How can a pair of helices grip a surface built from loops and strands, where nonpolar side chains lie among exposed backbone groups? Covering the nonpolar parts is generally rewarded, but a polar group that loses its water needs a new hydrogen-bond partner. This is the problem posed by a site on the ricin B lectin domain-containing protein from Clathrus columnatus.

The target has this sequence: MSIVRIPPGTYSIESIKYSGRVIDLQGSSPVAGTPIITFNNNSTANQIWNLQYTDEKALIFTLQAASPSSNAFSPSVSPGAKLVGTPLQLIGLQARATGGASVYQIIAPTQPGTQDLALVAGPNNGDQIEFRVLIASDPAQQWRFNSLG

The starting design is a 72-residue minibinder: NDEEEESEEIEKYFPRVIKKQEEFLEKMKKKAEKQDNPEEKEKLMKNYKIAKKQFEEFKESWKKQMEKRKKQ

The predicted pose of the binder on its target:
Amino acid sequence: MSIVRIPPGTYSIESIKYSGRVIDLQGSSPVAGTPIITFNNNSTANQIWNLQYTDEKALIFTLQAASPSSNAFSPSVSPGAKLVGTPLQLIGLQARATGGASVYQIIAPTQPGTQDLALVAGPNNGDQIEFRVLIASDPAQQWRFNSLG
Amino acid sequence: NDEEEESEEIEKYFPRVIKKQEEFLEKMKKKAEKQDNPEEKEKLMKNYKIAKKQFEEFKESWKKQMEKRKKQ
């Protein structure tokens, strides 16, 4: 599967496996290193993400919480790496299509021929999102991007 | 051809972003140093230090990925 373009815009990003839970900047904290978790959807600004491209050729985008304006980021590109908030603005993510409408895997930009890593929702409300080895059929690695306009 | 183009763009990605990200970190540092309010200065400097550490970890992680690619 190839890298695809999600339209830039504002989204609630919902776990396919754990319906009703969305990507959430824990506690609405602007502190670098704040965990990014899956959490019951309450439509607060720390659960609303602005998608913007930082590299149109590689289709790399950032996800920035609407408030506080932290970007989703992992300092490691290895299995088990935790997703955190950061003031860093240029290091981003890519998307792979899943065949479902507005459903994508969110992946780390990695060298071709190396291990592909996708964001995984944990089973419990409030679990921190991690990168894990990409498994195309795993619904815990699939996210619905619900456009908010 | 699409796979080759994607591979080439990913290989070029990190060099493109490193320079710009270093410049951004320097701006964060200067903004923190310029803050007159001691409490706000401490917050900004702490956030800068964490962000810098995050970026150094990212650079190391990317470097290790390059080493694995060469071995394979």

No experiments stand behind what follows; structures and binding outcomes alike are predictions. Every mutation is made in the binder, on the best design so far, called the template.

Binder N47, in the second helix, hydrogen-bonds to the backbone of target A32. Does the N47Q variant bind more tightly than the template? No, it is predicted to bind about as tightly. The longer amide also reaches the backbone of target P30 and rests against V31 and A32, but binder W62 and Q65 lose some packing, which may offset this. The template stays.

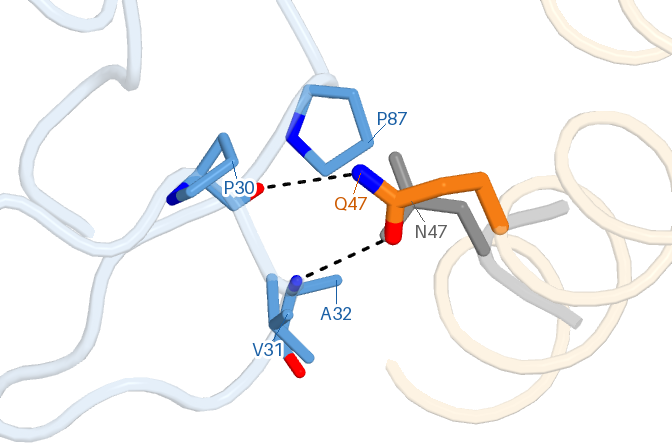
N47Q beside target P30, V31, A32 and P87, with the old side chain gray, the new one orange and target residues blue. In every panel, a dashed line is a polar contact in that particular model; the text counts only contacts that most of the models share.

In the first helix, binder I10 lies against target P112; in the second, S61 touches target S76 and bonds to the V77 backbone. Is I10L/S61N favourable or unfavourable? Neither; the prediction looks neutral. The leucine meets target Q111, while the asparagine bonds to the P75 backbone and touches V77. Contacts seem merely to be traded, and neither mutation is kept.

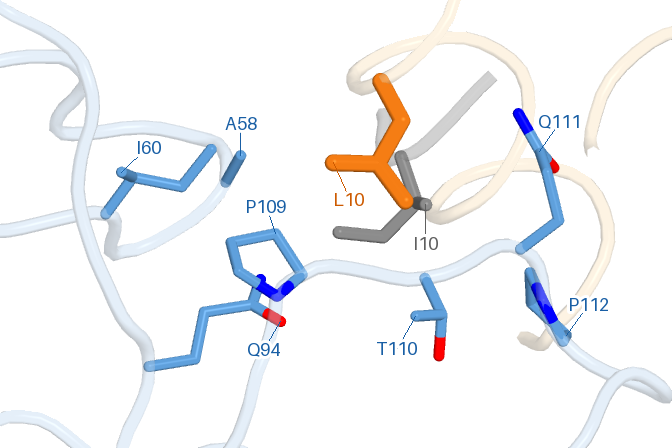
I10L with target A58, I60 and P109 through P112.

Binder Y13, in the first helix, rests on target I60 and P109 and hydrogen-bonds to the G92 backbone, while binder S61 bonds to target V77. If Y13V/S61L were the only difference from the template, would binding remain the same? No, it is predicted to fall sharply. The binder cannot be placed reliably, so its new contacts are unknown. Losing an aromatic ring and both hydroxyls is a plausible cause, though neither mutation can be blamed alone. Both are dropped.

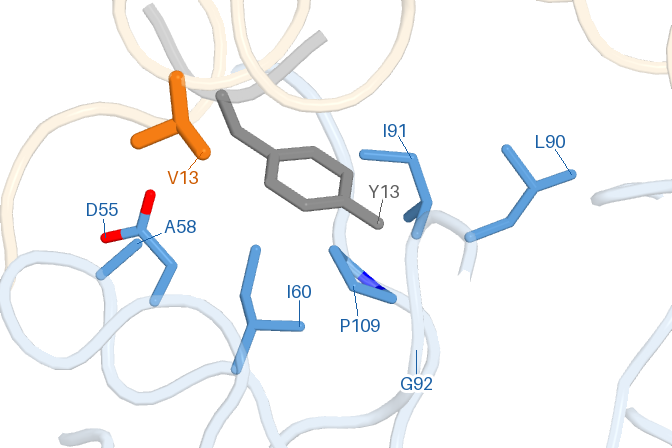
Y13V among target D55, I60, L90, G92 and P109.

Binder E9, in the first helix, touches target K57 and A58 and sits near the like charge of D55. Does E9R bind more tightly than the template? No, computed binding is about equal. Arginine keeps the packing and removes the apparent repulsion, but its charge may suit neighbouring target K57 less well. It is set aside.

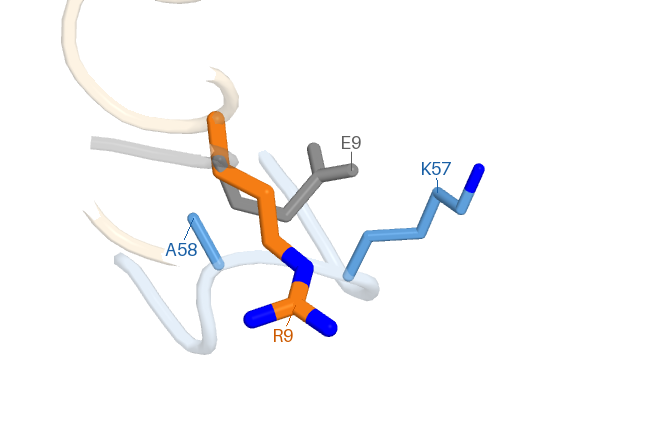
E9R next to target K57 and A58.

E9Q puts an uncharged amide in the same spot, near target D55, K57 and A58. Does it help or hurt? Neither, by prediction. Glutamine also touches K57 and A58. Negative, positive and neutral side chains fare alike, suggesting that charge matters little here, and the binder keeps E9.

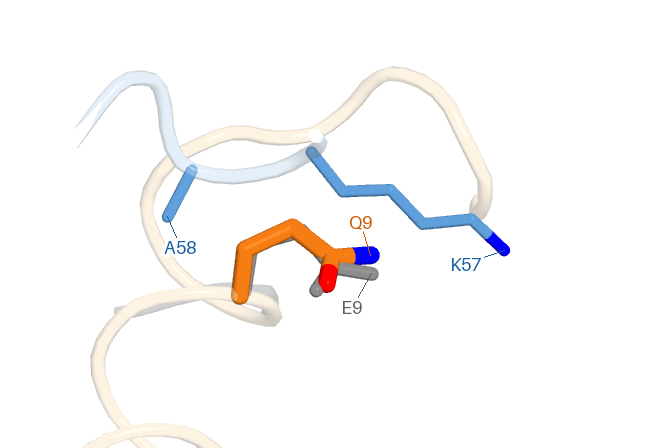
E9Q next to target K57 and A58.

Binder Q21, midway along the first helix, leans on target L88 and bonds to the backbone of Q89 and L90. Would binding stay the same with Q21N? No, a large increase is predicted. Asparagine keeps the Q89 backbone bond, gives up the one to L90, and nestles against both L88 and Q89. Elsewhere, binder K20 gains packing on target Q89, and binder S7 and R69 bond to target Q111 and P112 respectively, though some other packing is lost. The shorter amide may let the helix settle more snugly against this loop. This design becomes the template.

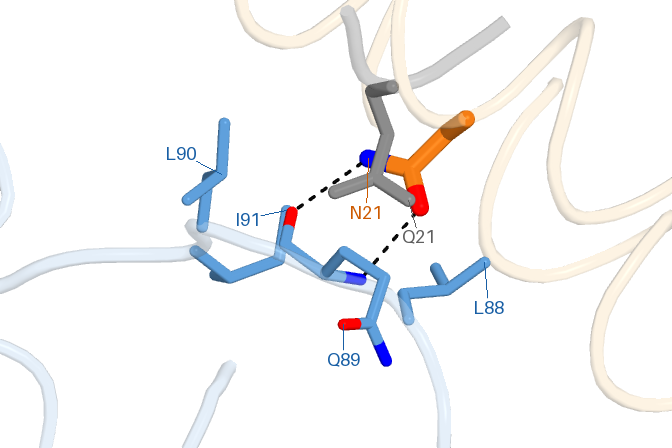
Q21N against target L88, Q89, L90 and I91.

Binder K27, in the first helix, has no lasting contact with the target. Binder Q54, in the second, touches target F73 and hydrogen-bonds to T86 and the G85 backbone. Does K27R/Q54L bind more tightly than the template? No, far less tightly in the prediction. The arginine finds no steady partner, and the leucine meets target A32, P75 and V84 but cannot replace the hydrogen bonds. Their loss is a likely contributor, although this pair cannot separate the two mutations. Neither is kept.

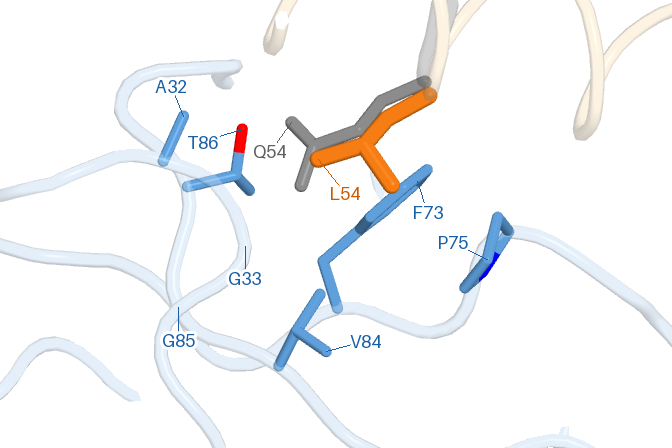
Q54L amid target A32, F73, P75, V84, G85 and T86.

Binder F24, in the first helix, covers target P87 and Q89, and binder N47 bonds to target A32. Is F24L/N47Q good or bad for binding? Neither; it is computed to be about neutral. Leucine shifts onto target L88, and glutamine again reaches the P30 backbone. A smaller nonpolar residue may be enough at position 24, at least in this pairing. The template is unchanged.

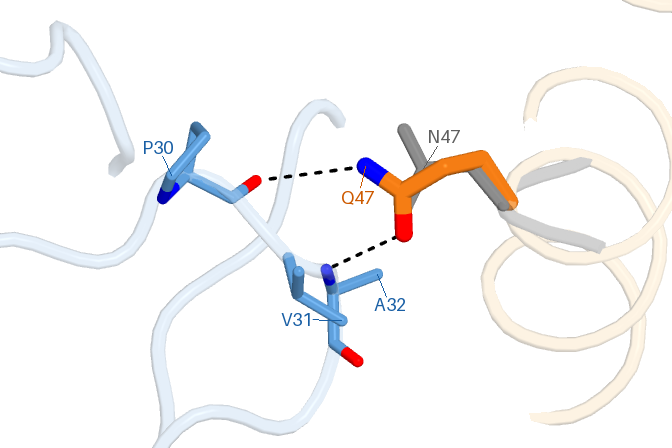
N47Q alongside target P30, V31 and A32.

Binder A51, in the second helix, touches target P87. With A51V as the only difference, would binding remain the same? Yes, it is expected to be much the same. Valine adds contact with target L88, but binder L25, M28 and N47 lose their contacts nearby. The extra bulk perhaps displaces as much as it adds, and alanine stays.

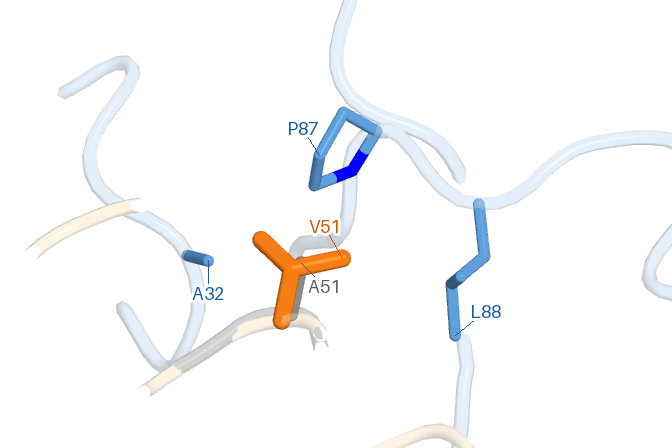
A51V near target A32, P87 and L88.

Now Q54L comes alone, replacing the glutamine that engages target F73, G85 and T86. Does this variant hold the target more tightly than the template does? No, it is predicted to bind less tightly. Leucine again lies against target A32, P75 and V84, and this nonpolar contact apparently fails to repay the lost hydrogen bonds. The drop is smaller than with K27R/Q54L, a difference the contacts do not clearly explain. Glutamine is retained.

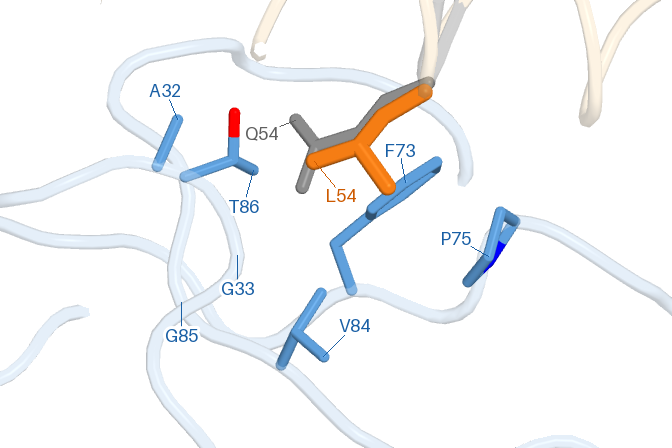
Q54L with target A32, G33, F73, P75 and V84 through T86.

Binder I10 now only grazes the target, around A58, I60, Q94 and P109 through Q111. Binder R69, near the end of the second helix, bonds to the backbone of target P112. Is I10L/R69F favourable or unfavourable? Favourable, according to the prediction. Leucine settles on target T110 and Q111, and phenylalanine on Q111 and T114, so nonpolar packing from both helices may hold this loop better. I10L was neutral alongside S61N on an earlier template, but neither mutation is tested alone, so the credit belongs to the pair. Both join Q21N in the template.

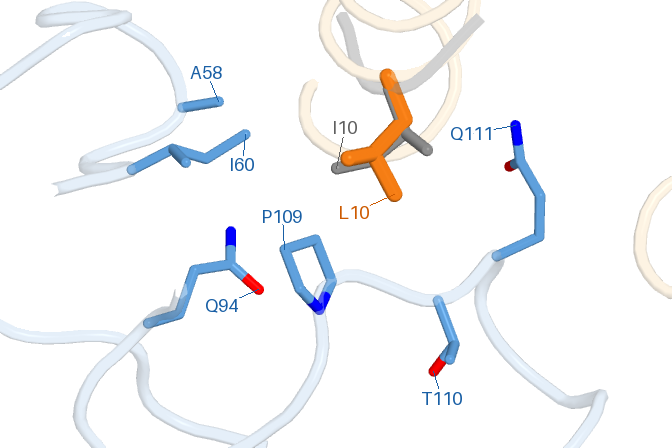
I10L with target A58, I60, Q94, P109, T110 and Q111.

Binder E42, in the second helix, makes no persistent contact with the target. Would E42A leave binding as it is? Yes, predicted binding hardly moves. Alanine makes no steady contact either, probably because the position lies outside the interface. It is not adopted.

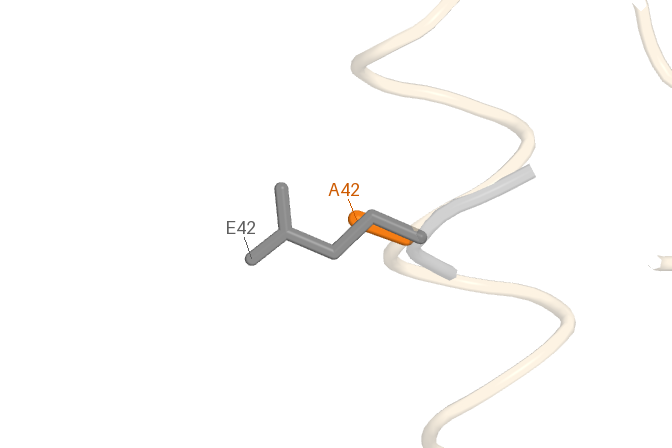
E42A, with no target residue near enough to be drawn.

Binder N47 still bonds to the backbone of target A32. On this template, does N47Q tighten binding? No, the modelled strength is about the same. Glutamine once more adds the target P30 backbone bond and packing on V31 and A32, this time with no losses elsewhere. Perhaps these contacts only repay the cost of displacing water and ordering a longer side chain. Asparagine stays.

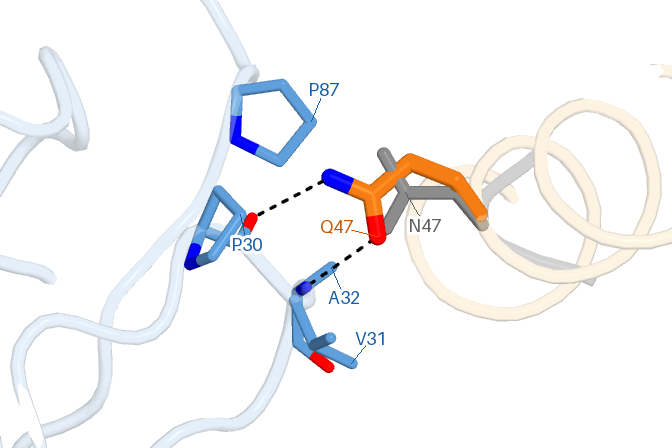
N47Q beside target P30, V31, A32 and P87.

Binder E3, at the start of the first helix, rests against target P112. Is E3D a gain or a loss? Neither; it is predicted to be neutral. The shorter acid still reaches P112, suggesting that glutamate's length is not needed, although binder F69 loses touch with target T114. The template stands.

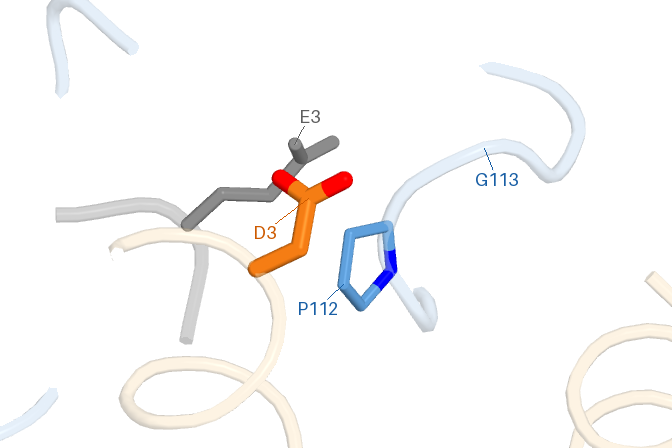
E3D near target P112 and G113.

Binder M66, late in the second helix, lies on target Q111. If M66Y were the only change, would binding hold steady? Yes, in the prediction it would. Tyrosine covers the same residue, and binder Q65 gains a hydrogen bond to target T114. The ring seems to offer little beyond what methionine supplies, and it is not carried forward.

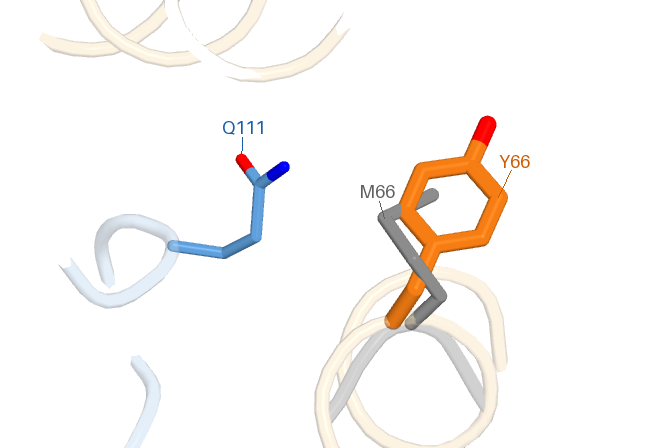
M66Y beside target Q111.

E3R reverses the charge of the binder residue touching target P112. Does this design bind more tightly than the template? No, about as tightly by computation. Arginine touches P112 just as both acids do, so the contact probably depends little on charge. The binder keeps E3.

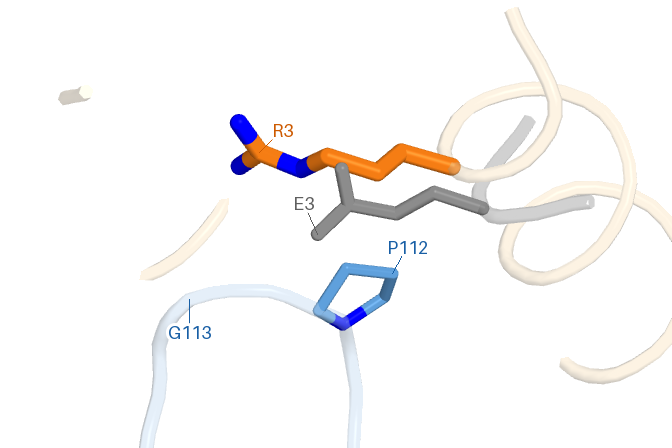
E3R near target P112 and G113.

Binder F58, in the second helix, sits against target F73 and I91, and its backbone bonds to that of P75. Is F58W favourable or unfavourable? Neither; predicted binding is essentially level. Tryptophan preserves these contacts and adds packing on target P75. The patch appears to have room for a larger ring without rewarding it, so phenylalanine remains.

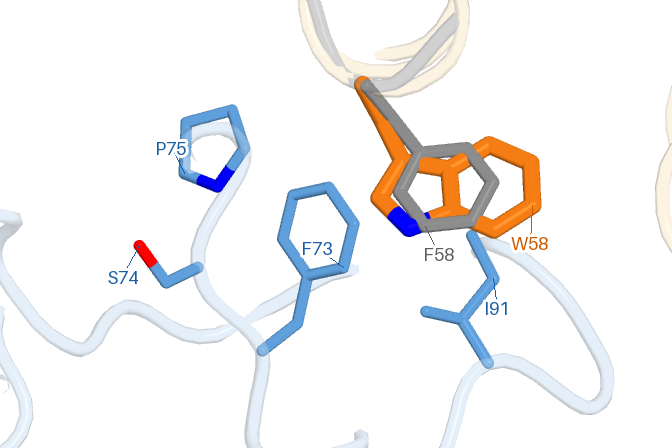
F58W among target F73, S74, P75 and I91.

The best design overall is I10L/Q21N/R69F, predicted to bind far better than the starting design, with a confidently modelled interface.

Its sequence is: NDEEEESEELEKYFPRVIKKNEEFLEKMKKKAEKQDNPEEKEKLMKNYKIAKKQFEEFKESWKKQMEKFKKQ

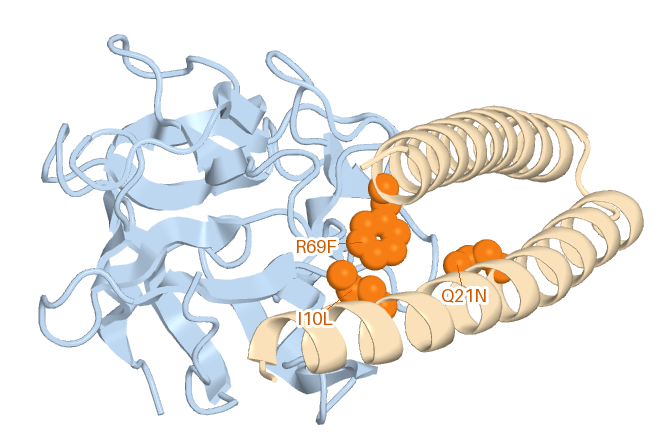
The whole final complex, with the target pale blue, the binder pale orange and side chains that differ from the start as orange spheres.

What, then, does this target want? The predictions favour amides where the binder meets exposed backbone in the middle of the site. Asparagine suits binder position 21 much better than glutamine, bonding to the backbone of target Q89, and glutamine suits position 54, bonding to target G85 and T86. At the target loop from T110 to T114, they favour the nonpolar pair of binder L10 and F69.

Around these, binder Y13, V17, F24, F55 and F58 cover target I60, F73, P87, L88, L90 and I91. Aromatic or aliphatic side chains appear to suit these positions, although V17 and F55 are untested. The predictions argue against trading the hydrogen bonds of binder Q54 for leucine's packing, and against replacing Y13 and S61 together with aliphatic residues. They show little to gain from changing charge at binder positions 3, 9 and 42, or from adding size at 47, 51, 58 and 66, even where it brings extra contacts.